The starting design is a 116-residue nanobody that sits against a helical face of its target, a RelE/ParE family toxin from a Helicobacter type II toxin-antitoxin system. All structures and binding outcomes here are computed predictions rather than measurements.

Target: MYKVEVTNKASKELDKIIESNPGRGRQIEILLYETLPNTPNPFALPNAKKLKSEENKYRWRVGNYRVIGEVYNNILTIEIIKIANRKDAY

Starting nanobody: QLQLVESGGGLVQAGGSMRLSCAASGTLSIFHIGWHRQAPGKQRELVAKIRLGGPRYDDSVKGRFTISRDNTKNTVYLQMNSLKVEDTAVYYCAALVETPSNNTYWGQGTQVTVSS

Folding the sequences together gives this model.
Amino acid sequence: MYKVEVTNKASKELDKIIESNPGRGRQIEILLYETLPNTPNPFALPNAKKLKSEENKYRWRVGNYRVIGEVYNNILTIEIIKIANRKDAY
Amino acid sequence: QLQLVESGGGLVQAGGSMRLSCAASGTLSIFHIGWHRQAPGKQRELVAKIRLGGPRYDDSVKGRFTISRDNTKNTVYLQMNSLKVEDTAVYYCAALVETPSNNTYWGQGTQVTVSS
Repeated sequence: MYKVEVTNKASKELDKIIESNPGRGRQIEILLYETLPNTPNPFALPNAKKLKSEENKYRWRVGNYRVIGEVYNNILTIEIIKIANRKDAY
Repeated sequence: QLQLVESGGGLVQAGGSMRLSCAASGTLSIFHIGWHRQAPGKQRELVAKIRLGGPRYDDSVKGRFTISRDNTKNTVYLQMNSLKVEDTAVYYCAALVETPSNNTYWGQGTQVTVSS
């Protein structure tokens, strides 16, 4: 099981998404605080993809949004560093 | 149907403290609840909210305000400490509910006036 931590920047991005698109905002909240921490291998989820240009980074897709996390396997932690529309995520 | 009723507002001197309460009644499940405020001539702005993952605060109130929720009473509190004149505003309780449209419900507002 991985601990999920969310940077202040990503938390503010989520707040804006909740305001403009509450349904997607709710789905992202569930991903961060329920799905990822309760899935034995969150990197094998259907919506997960490793970022080729970035070592130890994954993204999870939620509709038009991308949730980007940095993985620290030595402490079993995923740090969510960005939540953005797909056109602004990379 | 959801009804939100604020209480606890009033006049307080700068440096003082005040606690706002918001009682929620109805049959709808609330997934976010919190406080916004609107000062004269300004847009309504978020103050604090409770969402999945815990409380969130506007930068202007961090360290001074604390939001909490008593689920047994279906009530949300805003503890406001070290109040400043710029905190003067109408404070609104707001709840985002779990419905197909994810509607936001608003209370009537309560005036908070901080005097120097």

Numbering runs sequentially along each chain, not by an antibody scheme. The nanobody's CDR2 loop gathers Lys49, Arg51 and Arg56 around target Asp15 in salt bridges, and lays Leu52 against target Glu29 and Tyr33. In CDR1, Phe31 rests on target Arg26, while His32 meets target Ile18 and Glu29. Leu96 and Asn102 of CDR3 touch target Pro22, and framework Asp59 pairs with target Lys12.

## Round 1: Phe31Tyr

With Phe31Tyr, predicted affinity for the target holds about steady. The ring still rests on target Arg26, and its new hydroxyl hydrogen-bonds to the backbone of target Pro22. Binder Leu96 loses contact with that proline, which may offset the addition. The starting sequence remains the working design.

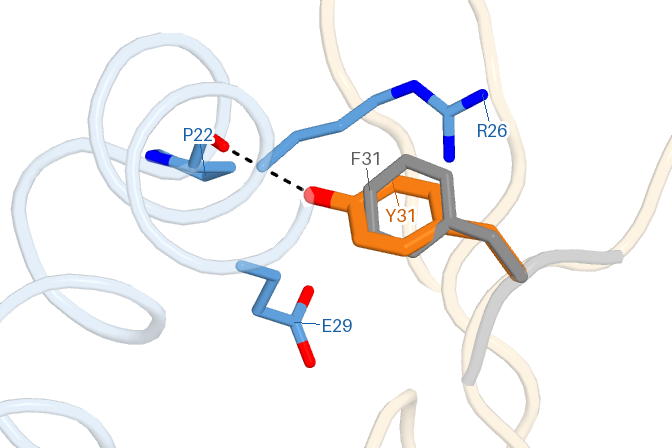
Phe31Tyr, with the old side chain in gray, the new one in orange, and target Pro22, Arg26 and Glu29 in blue. Only one of the repeated predictions is pictured each time, with dashes for its possible hydrogen bonds; only those that persist from model to model count as bonds in the text.

## Round 2: Leu52Asp

In the Leu52Asp variant, the modelled interaction weakens. Leucine lies against target Glu29 and Tyr33, with a backbone hydrogen bond to Glu29. The aspartate variant cannot be placed reliably, so its contacts are unknown, but a negative charge would plausibly be unwelcome beside that glutamate. Leucine stays.

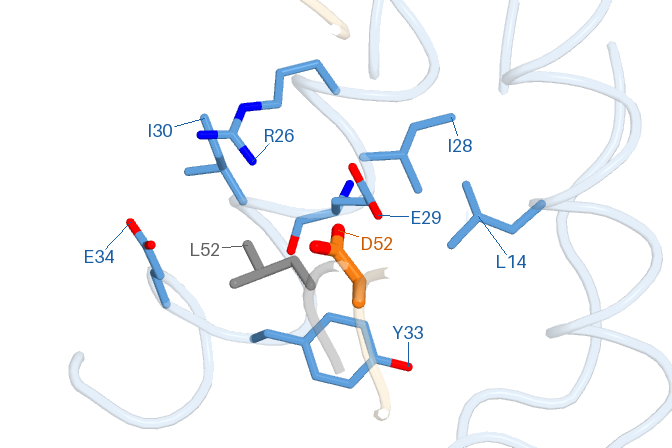
Leu52Asp laid onto the earlier design's pose, near target Glu29, Ile30, Tyr33 and Glu34.

## Round 3: Asn102Trp

Asn102Trp brings a predicted gain in affinity. Where asparagine reaches only target Pro22, tryptophan spreads across Pro22, Gly23 and Arg26. Glycine leaves the helix backbone exposed, which probably suits a broad, flat ring. Elsewhere, binder Leu52 picks up target Ile30 and binder His32 stops packing against target Glu29. Trp102 joins the working design.

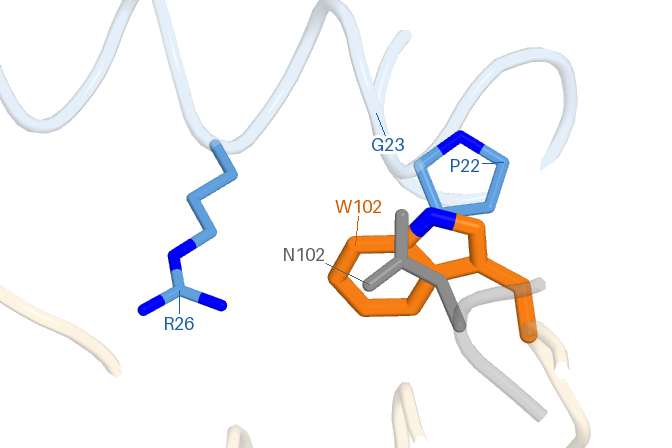
Asn102Trp beside target Pro22, Gly23 and Arg26.

## Round 4: Arg56Lys

Arg56Lys is expected to impair binding. In the working design, this CDR2 arginine hydrogen-bonds to target Asn8, leans on Ser11 and pairs with Asp15. Lysine keeps the charge but only hydrogen-bonds to Ser11. The salt bridge from binder Asp59 to target Lys12 also disappears, possibly adding to the cost, and the swap is dropped.

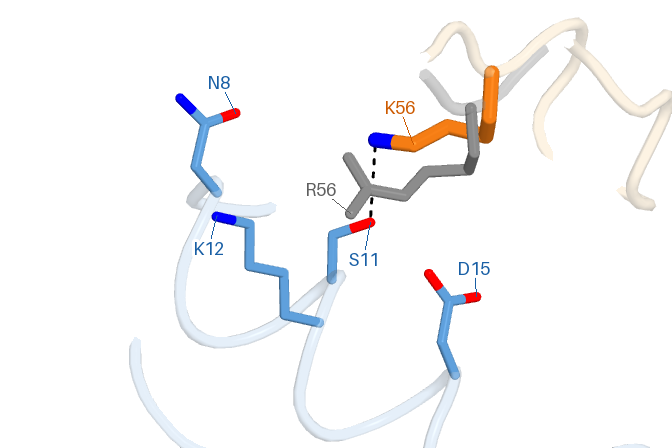
Arg56Lys with target Asn8, Ser11, Lys12 and Asp15.

## Round 5: Gly53Asn

After Gly53Asn, computed affinity falls. The CDR2 glycine only grazes target Tyr33, whereas asparagine presses against it and forms a hydrogen bond. Nearby, binder Arg51 and Arg56 gain hydrogen bonds to target Ser11, but Arg51 leaves target Leu14. The loop may need glycine's flexibility to seat well, and Gly53 is kept.

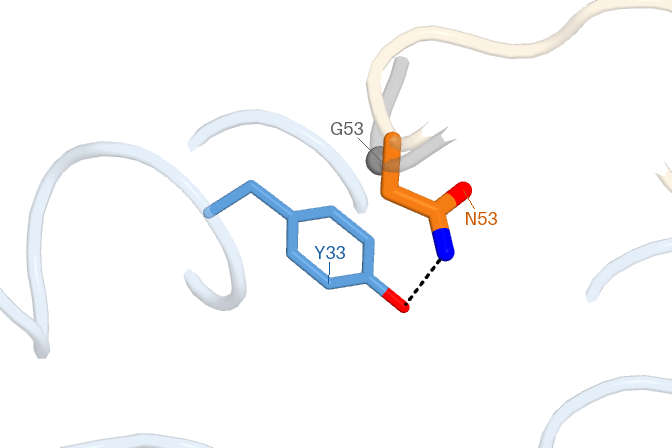
Gly53Asn next to target Tyr33.

## Round 6: Arg51Tyr

The Arg51Tyr variant has a weaker predicted interaction. Arginine lies against target Leu14 and forms salt bridges with Asp15 and Glu29. Tyrosine hydrogen-bonds to Asp15 and touches Ile18 and Glu29, while binder Lys49 loses its own bridge to Asp15. A neutral ring seems a poor substitute between these acidic residues, so arginine stays.

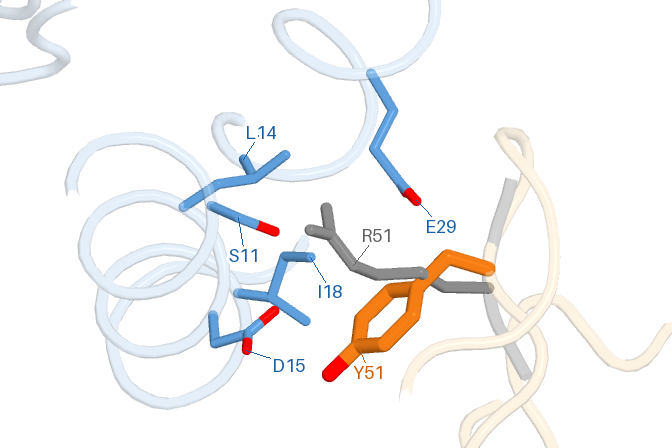
Arg51Tyr among target Leu14, Asp15, Ile18 and Glu29.

## Round 7: Trp102Gln

Trp102Gln gives a predicted loss of affinity. Glutamine finds no lasting contact, abandoning the patch of target Pro22, Gly23 and Arg26 that tryptophan covers. Like the original asparagine, it probably offers too little nonpolar surface. The working design keeps Trp102.

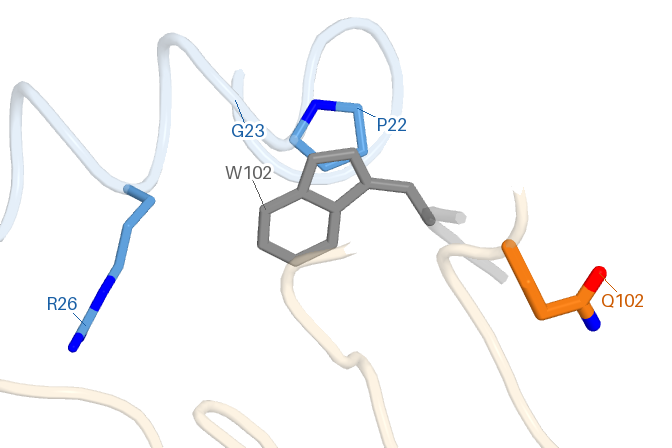
Trp102Gln with target Pro22, Gly23 and Arg26.

## Round 8: Leu52Phe

Leu52Phe is predicted to hurt binding. Phenylalanine preserves the backbone hydrogen bond to target Glu29 and the packing against Glu29, Tyr33 and Glu34, but misses Ile30. Both side chains are hydrophobic, so the difference may lie in shape. Leucine is retained.

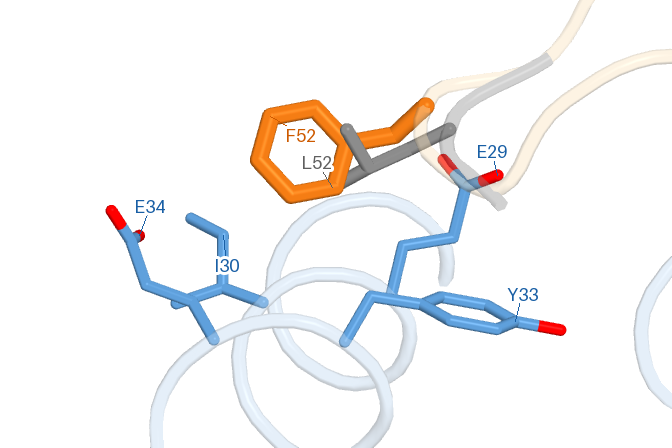
Leu52Phe against target Glu29, Ile30, Tyr33 and Glu34.

## Round 9: Lys49Val

With Lys49Val, modelled affinity is essentially maintained. Valine gives up lysine's salt bridge to target Asp15 and makes no consistent contact of its own, while binder Arg51 shifts its packing from target Leu14 to Asp15 and Ile18. With arginines nearby to serve Asp15, the lysine may be redundant. The working design is unchanged.

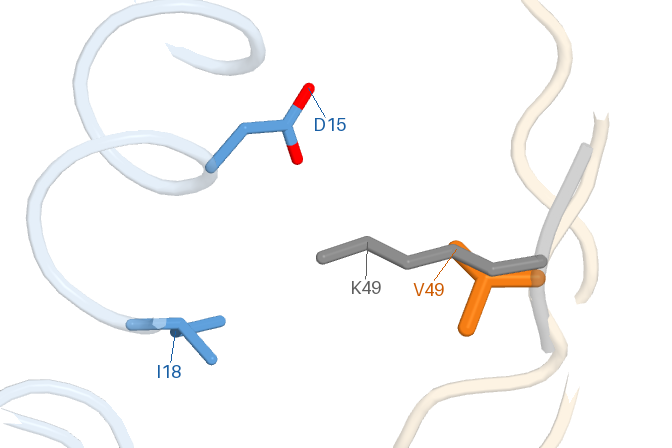
Lys49Val near target Asp15 and Ile18.

## Round 10: Arg56Thr

In the Arg56Thr variant, the predicted interaction is preserved. Threonine merely brushes target Ser11 and Asp15, giving up arginine's bonds to Asn8 and Asp15, and binder Arg51 gains a hydrogen bond to Ser11. Arg56's bonds therefore look dispensable, and their loss alone cannot explain the lysine result. With no clear gain, Arg56 stays.

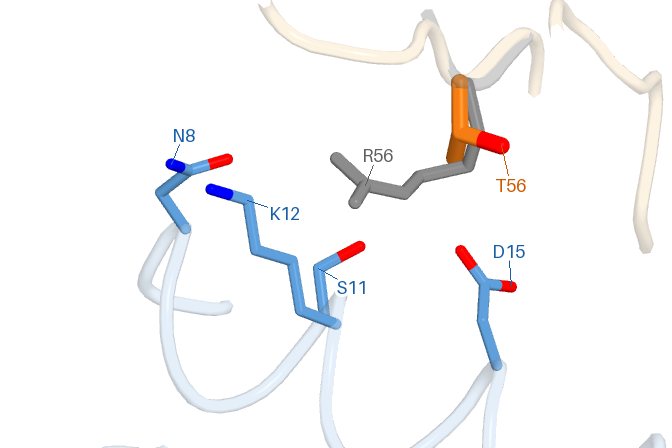
Arg56Thr beside target Asn8, Ser11, Lys12 and Asp15.

## Round 11: Phe31His

Phe31His yields a gain in predicted affinity. Phenylalanine rests on target Arg26, whereas histidine hardly reaches it, and neighbouring binder His32 regains its packing against target Glu29. A smaller, more polar ring may suit these charged surroundings, though its own contacts do not explain the gain. His31 is carried forward.

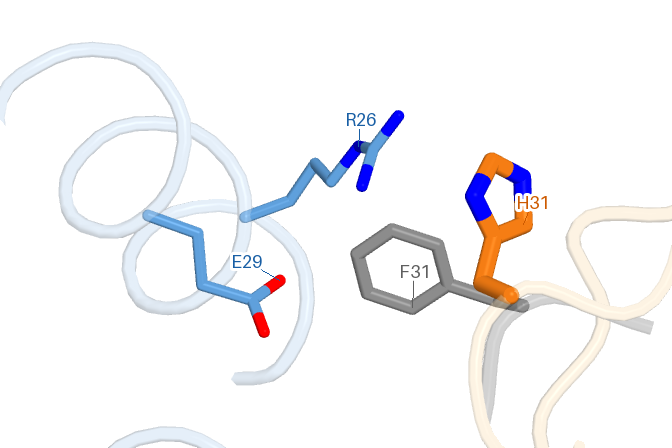
Phe31His with target Arg26 and Glu29.

## Round 12: Arg56His

Arg56His is expected to weaken binding. Histidine replaces arginine's contacts with hydrogen bonds to target Ser11 and Asp15. Binder Arg51 trades its bond to the Ser11 backbone for one to the side chain, and leaves target Leu14. Since threonine is tolerated here, that disturbance may matter more than the missing charge. The swap is set aside.

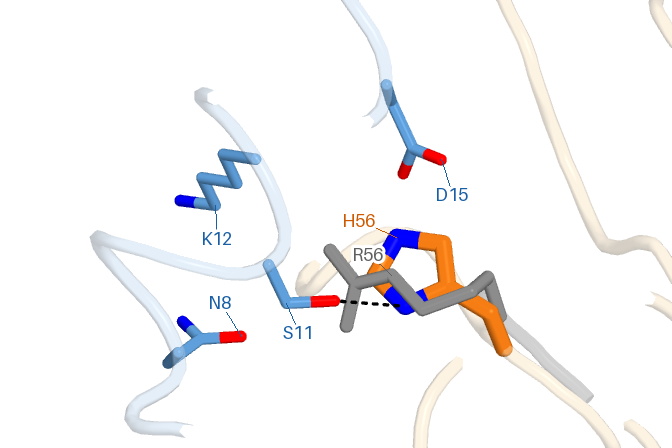
Arg56His near target Asn8, Ser11, Lys12 and Asp15.

## Round 13: Arg51Gln

With Arg51Gln, computed affinity declines. Arginine bonds to the backbone of target Ser11, lies against Leu14 and pairs with Asp15, while glutamine only skims Asp15 and Glu29. Binder Arg56 also loses its bond to target Asn8. Together with the tyrosine result, this suggests a need for both reach and positive charge. Arg51 remains.

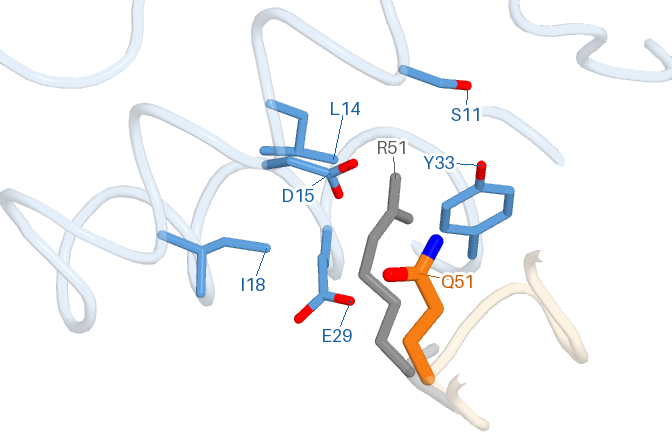
Arg51Gln among target Ser11, Leu14, Asp15 and Glu29.

## Round 14: His32Gln

In the His32Gln variant, the modelled interaction strengthens. Histidine contacts target Ile18 and hydrogen-bonds to Glu29, yet glutamine makes only glancing contact with Ile18. The benefit may be indirect, since binder His31 now hydrogen-bonds to target Arg26. Gln32 enters the working design.

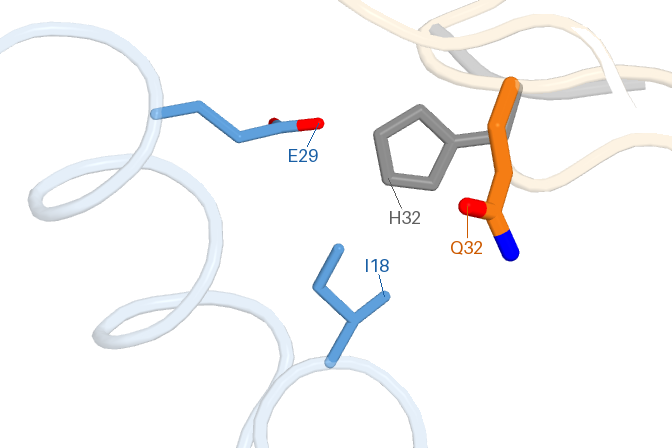
His32Gln beside target Ile18 and Glu29.

## Round 15: His31Phe

His31Phe, restoring the starting residue, brings a predicted affinity loss. Phenylalanine touches more of the target, spanning Ile18, Arg26 and Glu29, but cannot make histidine's hydrogen bond to Arg26. Binder Arg51 also shifts from target Ser11 and Leu14 toward Ile18 and Glu29, and binder Asp59 loses target Lys12. The added packing apparently does not repay these changes, so His31 stays.

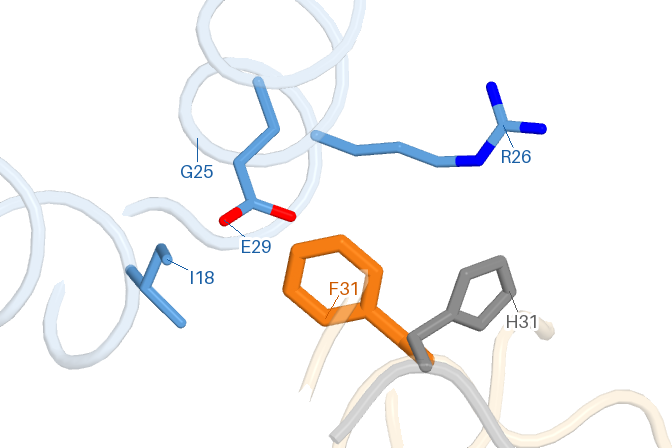
His31Phe with target Ile18, Arg26 and Glu29.

## Round 16: Trp102Met

Trp102Met is predicted to impair binding severely. Methionine still touches target Pro22 and Arg26 but leaves Gly23 uncovered, and binder Leu52 loses target Glu34. New contacts elsewhere, including a salt bridge from binder Glu98 to target Arg26, do not rescue it. A flexible chain probably cannot replace the broad ring, though the contacts hardly explain so large a drop. Tryptophan is kept.

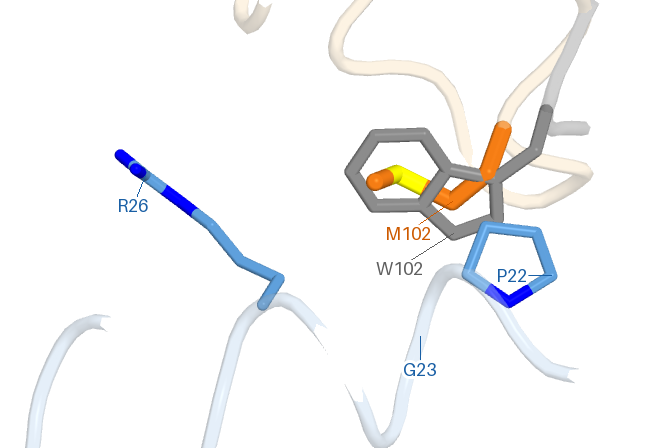
Trp102Met against target Pro22, Gly23 and Arg26.

## Round 17: Leu52Phe revisited

With Leu52Phe, now alongside binder His31 and Gln32, predicted affinity falls again. Both side chains meet target Glu29, Tyr33 and Glu34, so the contacts give no reason for the difference. Leucine stays.

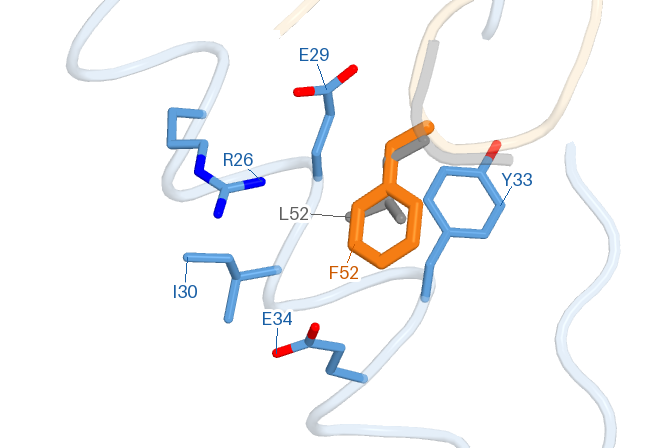
Leu52Phe near target Glu29, Tyr33 and Glu34.

## What this target wants

The best design of the series carries Phe31His, His32Gln and Asn102Trp. It ranks far above the start in predicted binding, and its interface is modelled with confidence.

Best design: QLQLVESGGGLVQAGGSMRLSCAASGTLSIHQIGWHRQAPGKQRELVAKIRLGGPRYDDSVKGRFTISRDNTKNTVYLQMNSLKVEDTAVYYCAALVETPSWNTYWGQGTQVTVSS

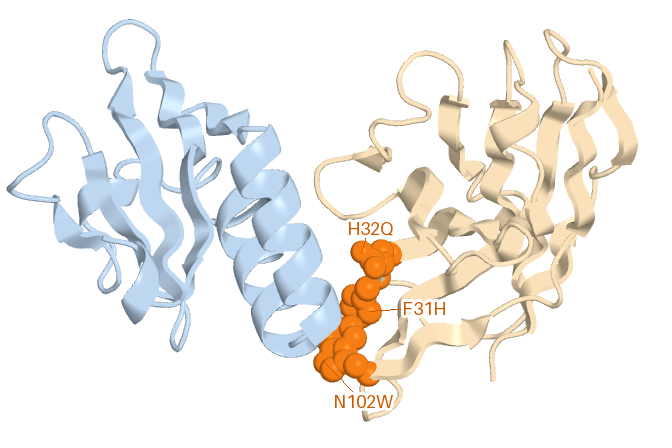
The whole final complex, with the target in pale blue, the binder in pale orange, and the side chains changed by Phe31His, His32Gln and Asn102Trp as orange spheres.

The predictions favor a binder with tryptophan at 102 to cover target Pro22, Gly23 and Arg26, arginine at 51 to reach target Ser11, Leu14 and Asp15, and leucine at 52 against target Glu29, Tyr33 and Glu34. In CDR1 they prefer His31, hydrogen-bonded to target Arg26, with glutamine beside it at 32. Binder Asp59 pairs with target Lys12, though it is never tested directly.

The salt bridges from binder Lys49 and Arg56 appear individually optional, with valine and threonine tolerated respectively. The predictions disfavor lysine or histidine at 56, neutral replacements at 51, aspartate or phenylalanine at 52, asparagine in place of Gly53, and smaller side chains at 102.